Antibody mutations at a helical site on a VRR-NUC domain

The site on this bacterial VRR-NUC domain-containing protein posed a problem of mixed chemistry. Along one helix, exposed proline and leucine side chains lay next to closely spaced basic and acidic residues. A binder had to cover the nonpolar surface while pairing with charges whose neighbors carried the opposite sign.

Target sequence: MRESKLERDLVKAIRERGGKCWKWVSPGTAGVPDRLCFLPGGRLVIVEMKAPGEQPRPLQLKRHRELQDLGFEVRVIDSEAGIHEI

Starting antibody Fv: VH: QVQLVQSGAEVKKPGSSVKVSCKASGGTFTNYAISWVRQAPGQGLEYLGEVYMNNYDTNYNKKFKGRVTITADKSTSTAYMELSSLRSEDTAVYYCARRDTGLNADESIFQYWGQGTMVTVSS VL: DVVMTQSPLSLPVTLGQPASISCRSSQSLDFDDDPPKLNWFQQRPGQSPRRLIYKVSNRASGVPDRFSGSGSGTDFTLKISRVEAEDVGVYYCMQSALTTYTFGQGTKLEIK

The two are predicted to dock like this:
Amino acid sequence: MRESKLERDLVKAIRERGGKCWKWVSPGTAGVPDRLCFLPGGRLVIVEMKAPGEQPRPLQLKRHRELQDLGFEVRVIDSEAGIHEI
Amino acid sequence: QVQLVQSGAEVKKPGSSVKVSCKASGGTFTNYAISWVRQAPGQGLEYLGEVYMNNYDTNYNKKFKGRVTITADKSTSTAYMELSSLRSEDTAVYYCARRDTGLNADESIFQYWGQGTMVTVSS
Amino acid sequence: DVVMTQSPLSLPVTLGQPASISCRSSQSLDFDDDPPKLNWFQQRPGQSPRRLIYKVSNRASGVPDRFSGSGSGTDFTLKISRVEAEDVGVYYCMQSALTTYTFGQGTKLEIK
Repeated sequence: MRESKLERDLVKAIRERGGKCWKWVSPGTAGVPDRLCFLPGGRLVIVEMKAPGEQPRPLQLKRHRELQDLGFEVRVIDSEAGIHEI
Repeated sequence: QVQLVQSGAEVKKPGSSVKVSCKASGGTFTNYAISWVRQAPGQGLEYLGEVYMNNYDTNYNKKFKGRVTITADKSTSTAYMELSSLRSEDTAVYYCARRDTGLNADESIFQYWGQGTMVTVSS
Repeated sequence: DVVMTQSPLSLPVTLGQPASISCRSSQSLDFDDDPPKLNWFQQRPGQSPRRLIYKVSNRASGVPDRFSGSGSGTDFTLKISRVEAEDVGVYYCMQSALTTYTFGQGTKLEIK
């Protein structure tokens, strides 16, 4: 509900910056983040969307650590301010 | 061998801020993260957060609610931890610890620790 | 956050006897087929922590073979087969699977 609005705002913000914000679905691998945000200059930001005050599930946090260890930026976004900080 | 050398002890008043540095030296080239762990007198270890030296990505313990800011300068191999709005409960030894990333991530978990920095908060 | 609970918190032991320290997590650390990311540290009086064990049972370099770790799910154990005087200190378990690392409260090992 509130999360879905934040996700739509994220997609719009990334598109306005010349990027692509694609939903990430990974059959066979549970707990991957919600979005892959590709930005000009070869920057990739991997985004987990949450309603304000909600936290990622443990498996999602494990996935975040795995991706960060591979050198990717991973953000948990639960506010409009979080979107603008990308 | 990797060494982590921290800045010296600090005495601070309540409401102020402290910034502790941790400089990594030695070892072979690899990507790594610097984590911060504190220990109040007579108490256990508490994780504060970390910074990845390659892209400055961070993780924070939510207990500190934005009072902690962790930064780094990869050109000097130095990480910094800043804790603001200090309280007497923040009196502790602050350690940095290193973890490599990639294939050696699990094998290297906190293999190297700094000497600790005592931060005393008193009026 | 995952809460790590150690027992006992105080462990007096006779020199040369075995010691066992339990660590329980508030939720399973079995996420995939990988061994749980459960680690053990030793802190001698006045020193920085020293890593003993990573991923449940792997001894770090330079750690004597009298130290061993085991467990899965939510239940983990550090064992010392024969306690020596140099083993005095506080032992901590820590999970490193999630973005916030969490430690147990510590177990103080003493020679009685």

Structures and binding outcomes alike were in silico predictions, based on a model's assessment of the interface. Numbering is sequential along each chain and follows no antibody scheme. Antibody residues are marked heavy-chain or light-chain, and unmarked residues belong to the target. Each design was made from, and compared with, the best so far, called the working design.

Design 1. Heavy-chain A105V + light-chain F31I changed a CDR-H3 alanine that grazed D69 and a CDR-L1 ring that lay against P58, L59 and K62. The calculation disfavored the pair. No reliable pose emerged, though isoleucine may have covered that patch less well than a flat ring.

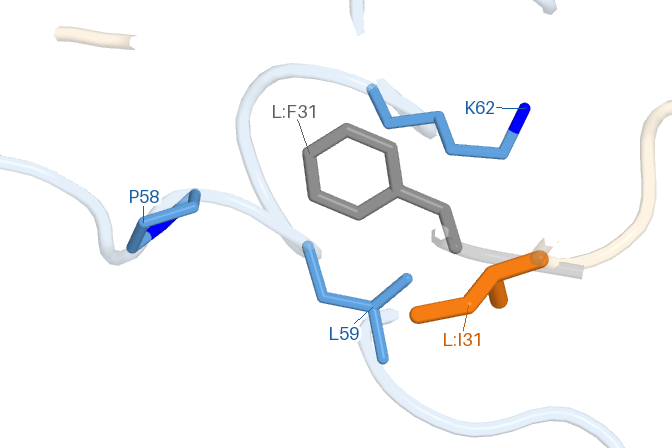
Light-chain F31I is shown near P58, L59 and K62, with the old side chain gray, the new one orange and target residues blue. Only one of the repeated predictions is pictured each time, with dashes for its possible hydrogen bonds; a bond that most other predictions lack is treated as absent in the text.

Design 2. Heavy-chain N54T + light-chain F31S altered a CDR-H2 asparagine at the edge of G71 and the same ring over P58, L59 and K62. This design came out behind in the prediction. Its placement was uncertain, but a small, polar serine would be expected to give up most of the ring's nonpolar contact.

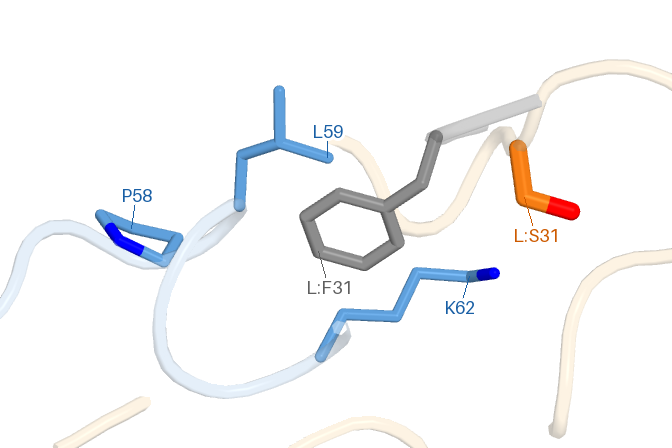
Light-chain F31S is overlaid on the earlier design's pose, beside target P58, L59 and K62.

Design 3. Light-chain A97V + T99I enlarged two CDR-L3 residues. The alanine had skimmed K62 and R65, while the threonine touched L61 and hydrogen-bonded to R65 through its backbone. The mutations were disfavored. Added bulk might have crowded the loop, although there was no dependable structure to show it.

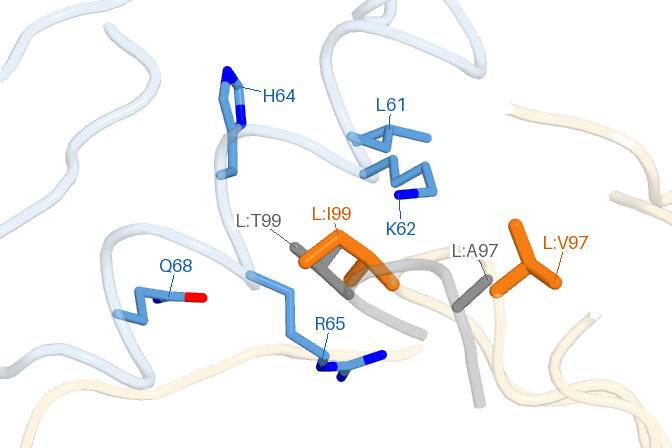
Light-chain A97V + T99I appear with target L61, K62, H64, R65 and Q68.

Design 4. Heavy-chain Y52S + N54T replaced a CDR-H2 tyrosine that hydrogen-bonded to R65 and D69 and leaned on Q68, along with the asparagine near G71. The prediction put this behind the starting design. The new contacts could not be assigned, but serine was probably too short to reach the tyrosine's partners.

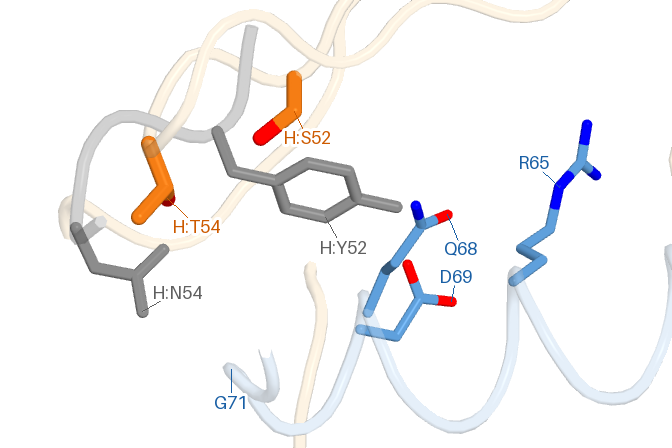
Heavy-chain Y52S + N54T are drawn with target R65, Q68, D69 and G71.

Design 5. Heavy-chain G102K + light-chain Y101F changed a CDR-H3 glycine that shared a backbone hydrogen bond with D69, and a CDR-L3 tyrosine that rested on R65 and hydrogen-bonded to it. The calculation favored the pair, which became the working design. Phenylalanine still lay against R65 without the hydrogen bond, and lysine found no lasting partner. These contacts did not explain the gain, and neither mutation could be credited alone.

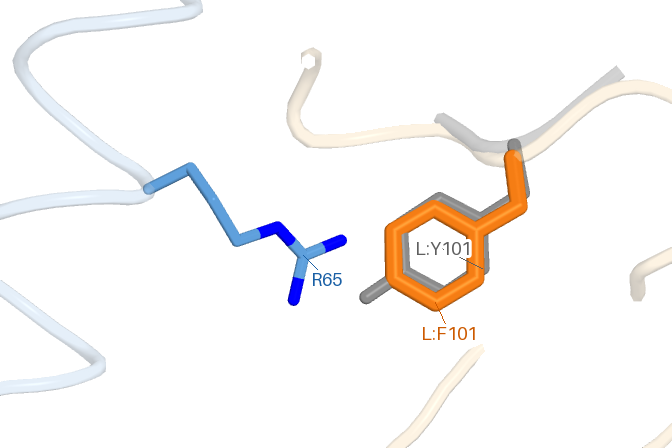
Light-chain Y101F is shown beside target R65.

Design 6. Heavy-chain Y52N + light-chain T99Y replaced the tyrosine spanning R65, Q68 and D69 and the threonine beside L61 and R65. The result came out far behind the working design. No trustworthy binding mode was found. Removing a well-connected ring and forcing another into a small residue's place could both have contributed.

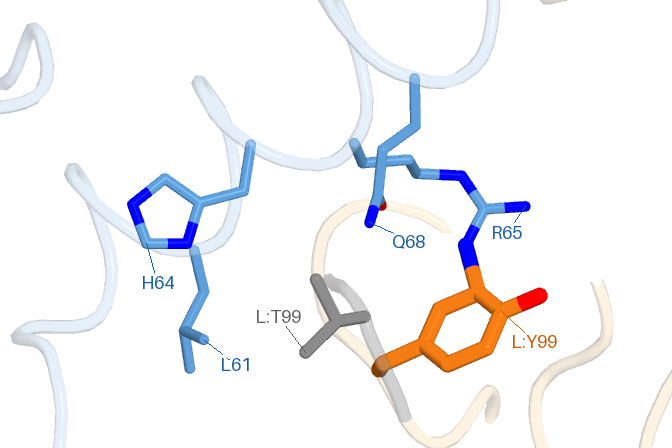
Light-chain T99Y appears among target L61, H64, R65 and Q68.

Design 7. Heavy-chain D57Q + light-chain Q27I altered opposite ends of the interface. The CDR-H2 aspartate had hydrogen-bonded to Q68 and the V74 backbone while touching E73, and the CDR-L1 glutamine had rested on P58. The pair came out ahead and was carried forward. The new glutamine kept both bonds, added one to the F72 backbone and lay against Q68, while isoleucine retained the P58 contact. Elsewhere, heavy-chain K62 gained a hydrogen bond to Q55, and light-chain T99 reached H64. Longer reach, removal of an acid beside E73 and a nonpolar partner for proline were all plausible benefits.

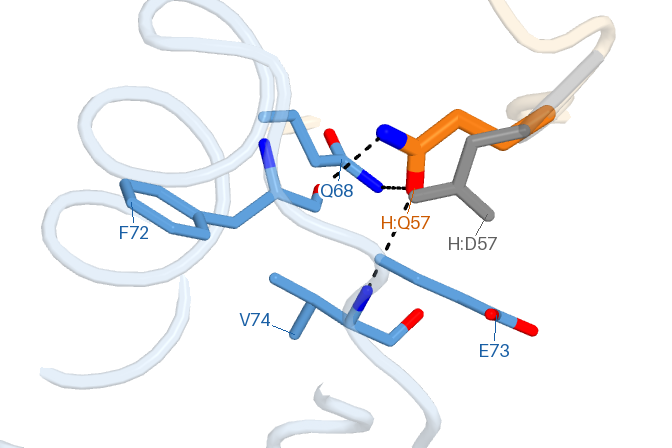
Heavy-chain D57Q is shown with target Q68, F72, E73 and V74.

Design 8. Heavy-chain E50Y + light-chain F31Y exchanged the CDR-H2 glutamate salt-bridged to R65 and the phenylalanine on P58, L59 and K62. The calculation disfavored them. Heavy-chain Y50 only brushed R65 and Q68, light-chain Y31 missed P58, and heavy-chain Y52 lost its bond to R65. Depriving the arginine of its countercharge was a likely cost.

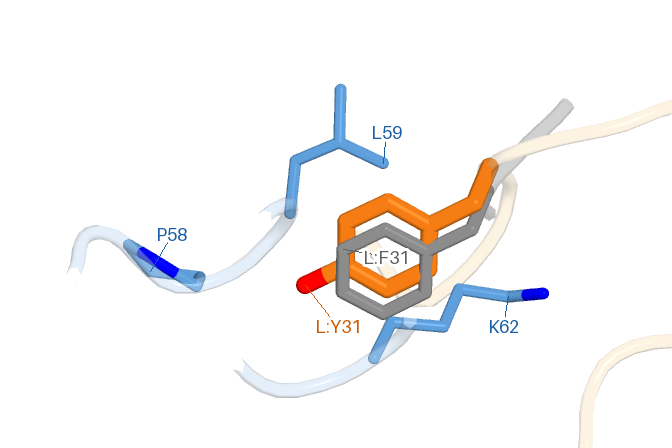
Light-chain F31Y is drawn beside target P58, L59 and K62.

Design 9. Heavy-chain N54L + N59H replaced two CDR-H2 asparagines, the first just reaching G71 and the second hydrogen-bonded to Q68. In the prediction, this design fell behind. Both new residues kept those contacts, so the local chemistry offered little explanation. Farther away, heavy-chain T101 gained contact with D69, while packing against Q55 and H64 was lost.

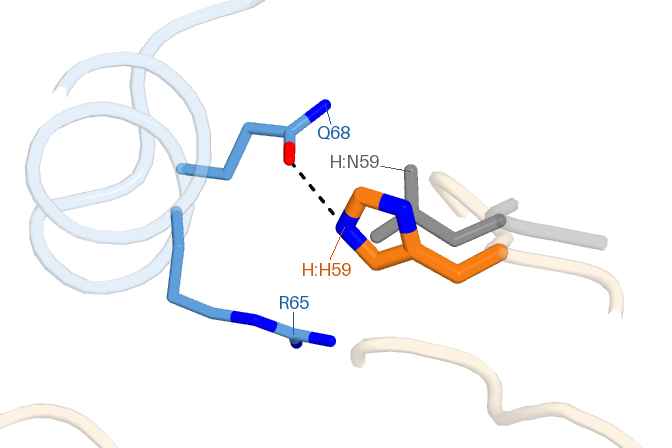
Heavy-chain N59H appears with target R65 and Q68.

Design 10. Heavy-chain Q57S + light-chain F101Y shortened the glutamine bonded to Q68, F72 and V74 and returned a hydroxyl to the ring on R65. The combination was disfavored. Tyrosine recovered its hydrogen bond to R65, but serine made no persistent contact, suggesting that the restored bond could not make up for the glutamine's network.

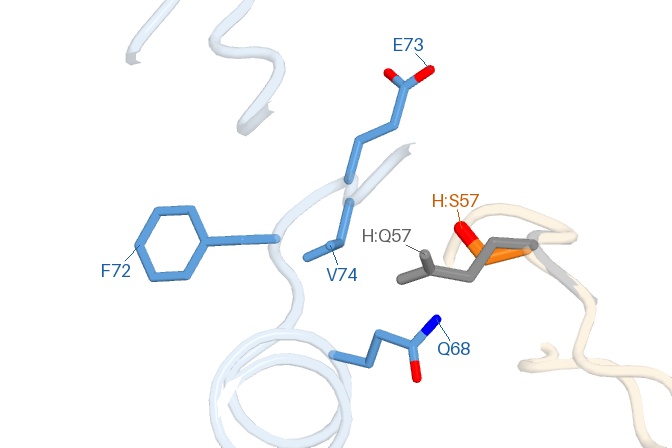
Heavy-chain Q57S is shown near target Q68, F72, E73 and V74.

Design 11. Heavy-chain Q57V + light-chain T99V put valine in place of that same glutamine and of the threonine contacting L61, H64 and R65. The design came out behind. Light-chain V99 preserved the threonine's contacts and added packing against R65, whereas heavy-chain V57 scarcely reached Q68. The heavy-chain mutation seemed the likelier cause, since a valine side chain cannot form hydrogen bonds.

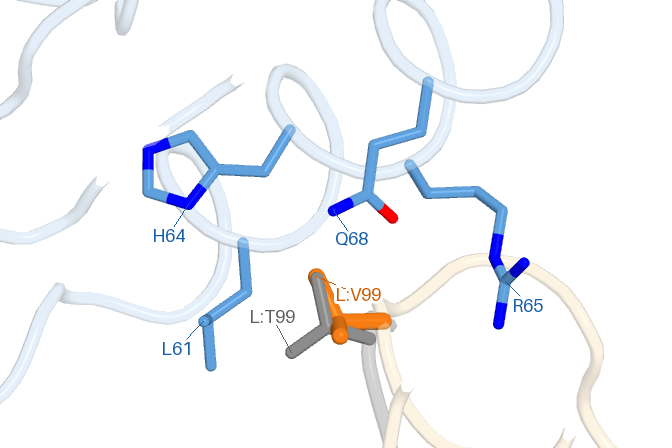
Light-chain T99V is drawn with target L61, H64, R65 and Q68.

Design 12. Light-chain S96T + T99H changed a CDR-L3 serine with no regular target partner and the threonine against L61, H64 and R65. The calculation disfavored this pair. The new threonine grazed R65, and histidine lay against R65 without the former L61 and H64 contacts or backbone bond. Heavy-chain Y52 and light-chain L98 also lost their hydrogen bonds to R65, so the larger residues may have disturbed the arginine's seat.

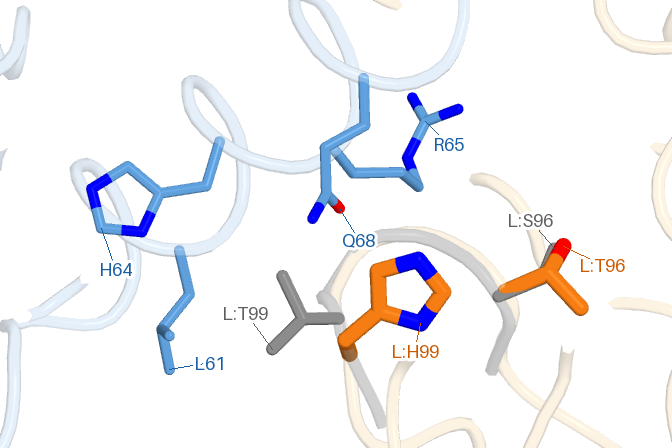
Light-chain S96T + T99H appear beside target L61, H64, R65 and Q68.

Design 13. Heavy-chain Y52E + T101Y replaced the tyrosine on R65, Q68 and D69 and a CDR-H3 threonine then in faint contact with D69. The prediction placed it behind. Glutamate only skimmed Q68, while the new tyrosine settled against D69 and G71 and its loop gained further contacts. These apparently did not offset the lost hydrogen bonds, an acid placed near D69, or light-chain F31 slipping off P58.

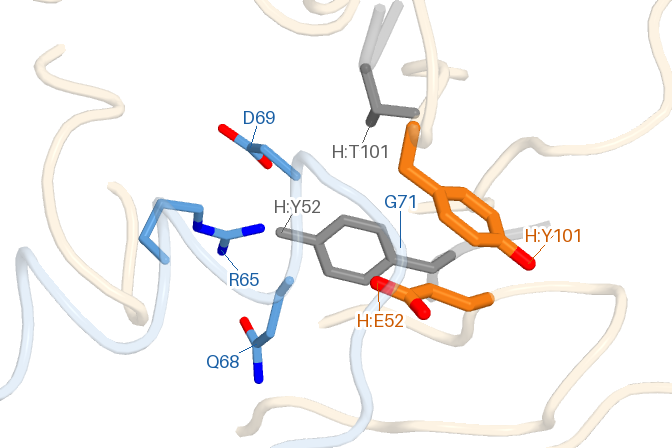
Heavy-chain Y52E + T101Y are shown with target R65, Q68, D69 and G71.

Design 14. Light-chain D32Q + T99I neutralized a CDR-L1 aspartate salt-bridged to R63 and enlarged the threonine on L61, H64 and R65. The calculation strongly disfavored the result. Glutamine held no stable contact, and isoleucine kept only the backbone bond to R65. The lost charge pair and the lost packing probably both mattered, though their shares could not be separated.

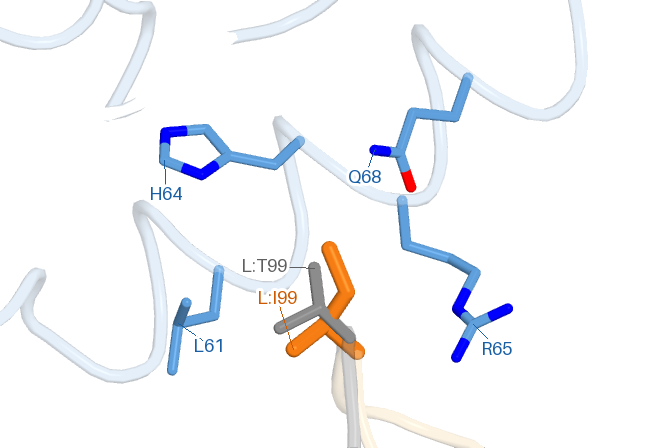
Light-chain T99I is drawn among target L61, H64, R65 and Q68.

Design 15. Heavy-chain N59Q + light-chain L98F lengthened the asparagine bonded to Q68 and replaced a CDR-L3 leucine that touched P58, L61 and K62 and bonded to R65 through its backbone. This design came out behind. Both replacements kept those contacts, and glutamine added packing against Q68. However, light-chain F31 left P58 and light-chain T99 left H64, hinting that the extra bulk displaced neighbors.

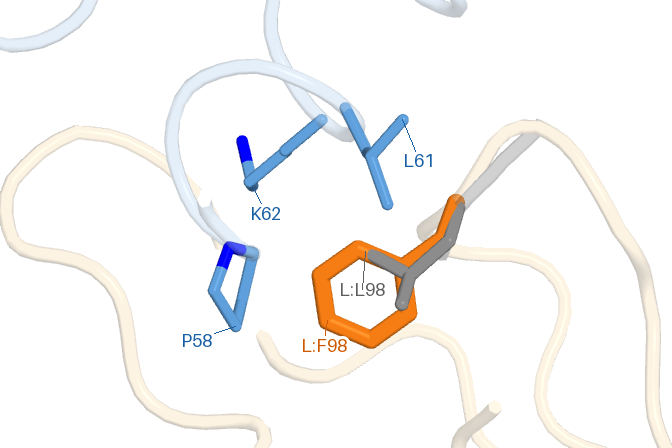
Light-chain L98F appears with target P58, L61 and K62.

Design 16. Heavy-chain F29S + light-chain D34T changed a CDR-H1 phenylalanine without sustained target contact and a CDR-L1 aspartate that salt-bridged to K62 but sat close to E66. The pair was favored and became the working design. Neither new residue engaged the target steadily, although heavy-chain T101 gained contact with D69. Removing one acid from an acidic loop may have eased repulsion from E66 while light-chain D32 and D33 paired with K62. An indirect effect of the heavy-chain mutation was also possible.

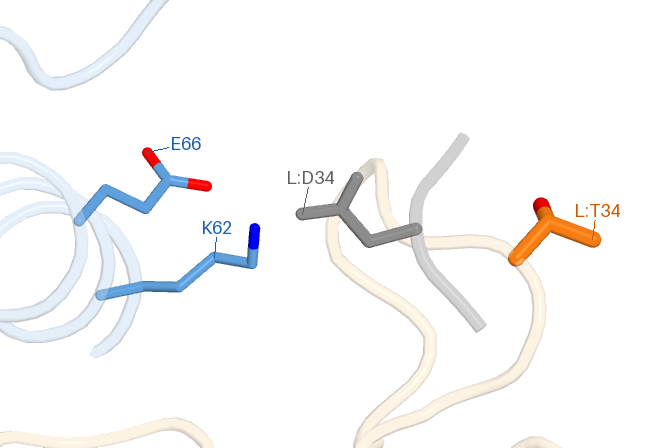
Light-chain D34T is shown near target K62 and E66.

Design 17. Heavy-chain K102G + light-chain F31Y restored glycine where lysine grazed D69 and added a hydroxyl to the ring on P58, L59 and K62. The design came out behind in the prediction. Glycine regained its backbone bond to D69, but tyrosine missed P58, as in design 8, although light-chain L98 now touched that proline. Either a poorly tolerated hydroxyl or the loss of lysine could have been responsible.

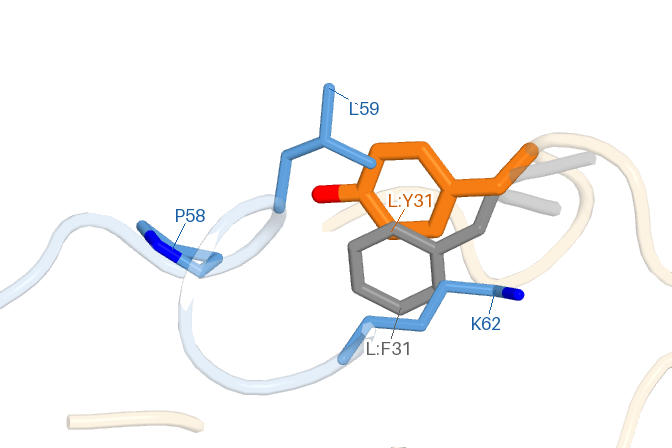
Light-chain F31Y is drawn with target P58, L59 and K62.

Design 16 was the best overall, far ahead of the start in predicted binding and with a confidently modelled interface. It carried heavy-chain F29S + D57Q + G102K and light-chain Q27I + D34T + Y101F.

Final sequence: VH: QVQLVQSGAEVKKPGSSVKVSCKASGGTSTNYAISWVRQAPGQGLEYLGEVYMNNYQTNYNKKFKGRVTITADKSTSTAYMELSSLRSEDTAVYYCARRDTKLNADESIFQYWGQGTMVTVSS VL: DVVMTQSPLSLPVTLGQPASISCRSSISLDFDDTPPKLNWFQQRPGQSPRRLIYKVSNRASGVPDRFSGSGSGTDFTLKISRVEAEDVGVYYCMQSALTTFTFGQGTKLEIK

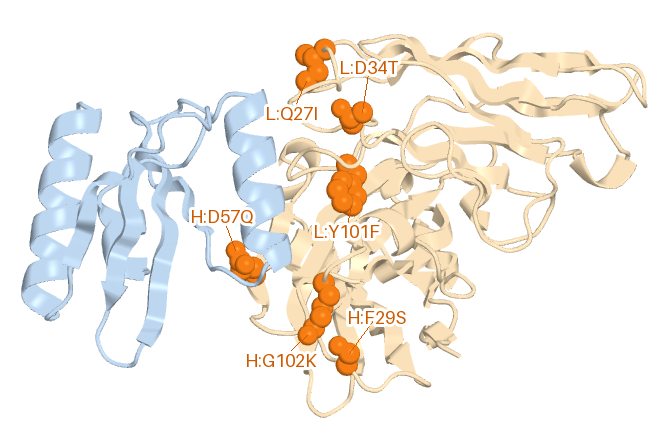
The whole final complex is shown with the target pale blue, the binder pale orange and side chains that differ from the start as orange spheres.

Because mutations came in pairs, the preferences at single positions remained inferences. The predictions favored surrounding target R65 with an acid at heavy-chain 50, a tyrosine at heavy-chain 52, an aromatic ring at light-chain 101 and backbone hydrogen bonds from light-chain 98 and 99. Target Q68 was served by amides at heavy-chain 57 and 59, with glutamine at 57 long enough to reach the F72 and V74 backbone too. Heavy-chain R99 paired with D69 but was never varied.

On the nonpolar patch of P58, L59 and L61, the favored set was light-chain I27, F31 and L98, with a compact threonine at light-chain 99. For K62 and R63, the predictions favored keeping light-chain D32, while the acid at light-chain 34, near E66, was dispensable. They argued against shortening heavy-chain Y52 or Q57, removing the charge of heavy-chain E50 or light-chain D32, replacing light-chain F31, and adding bulk at light-chain 96 to 99.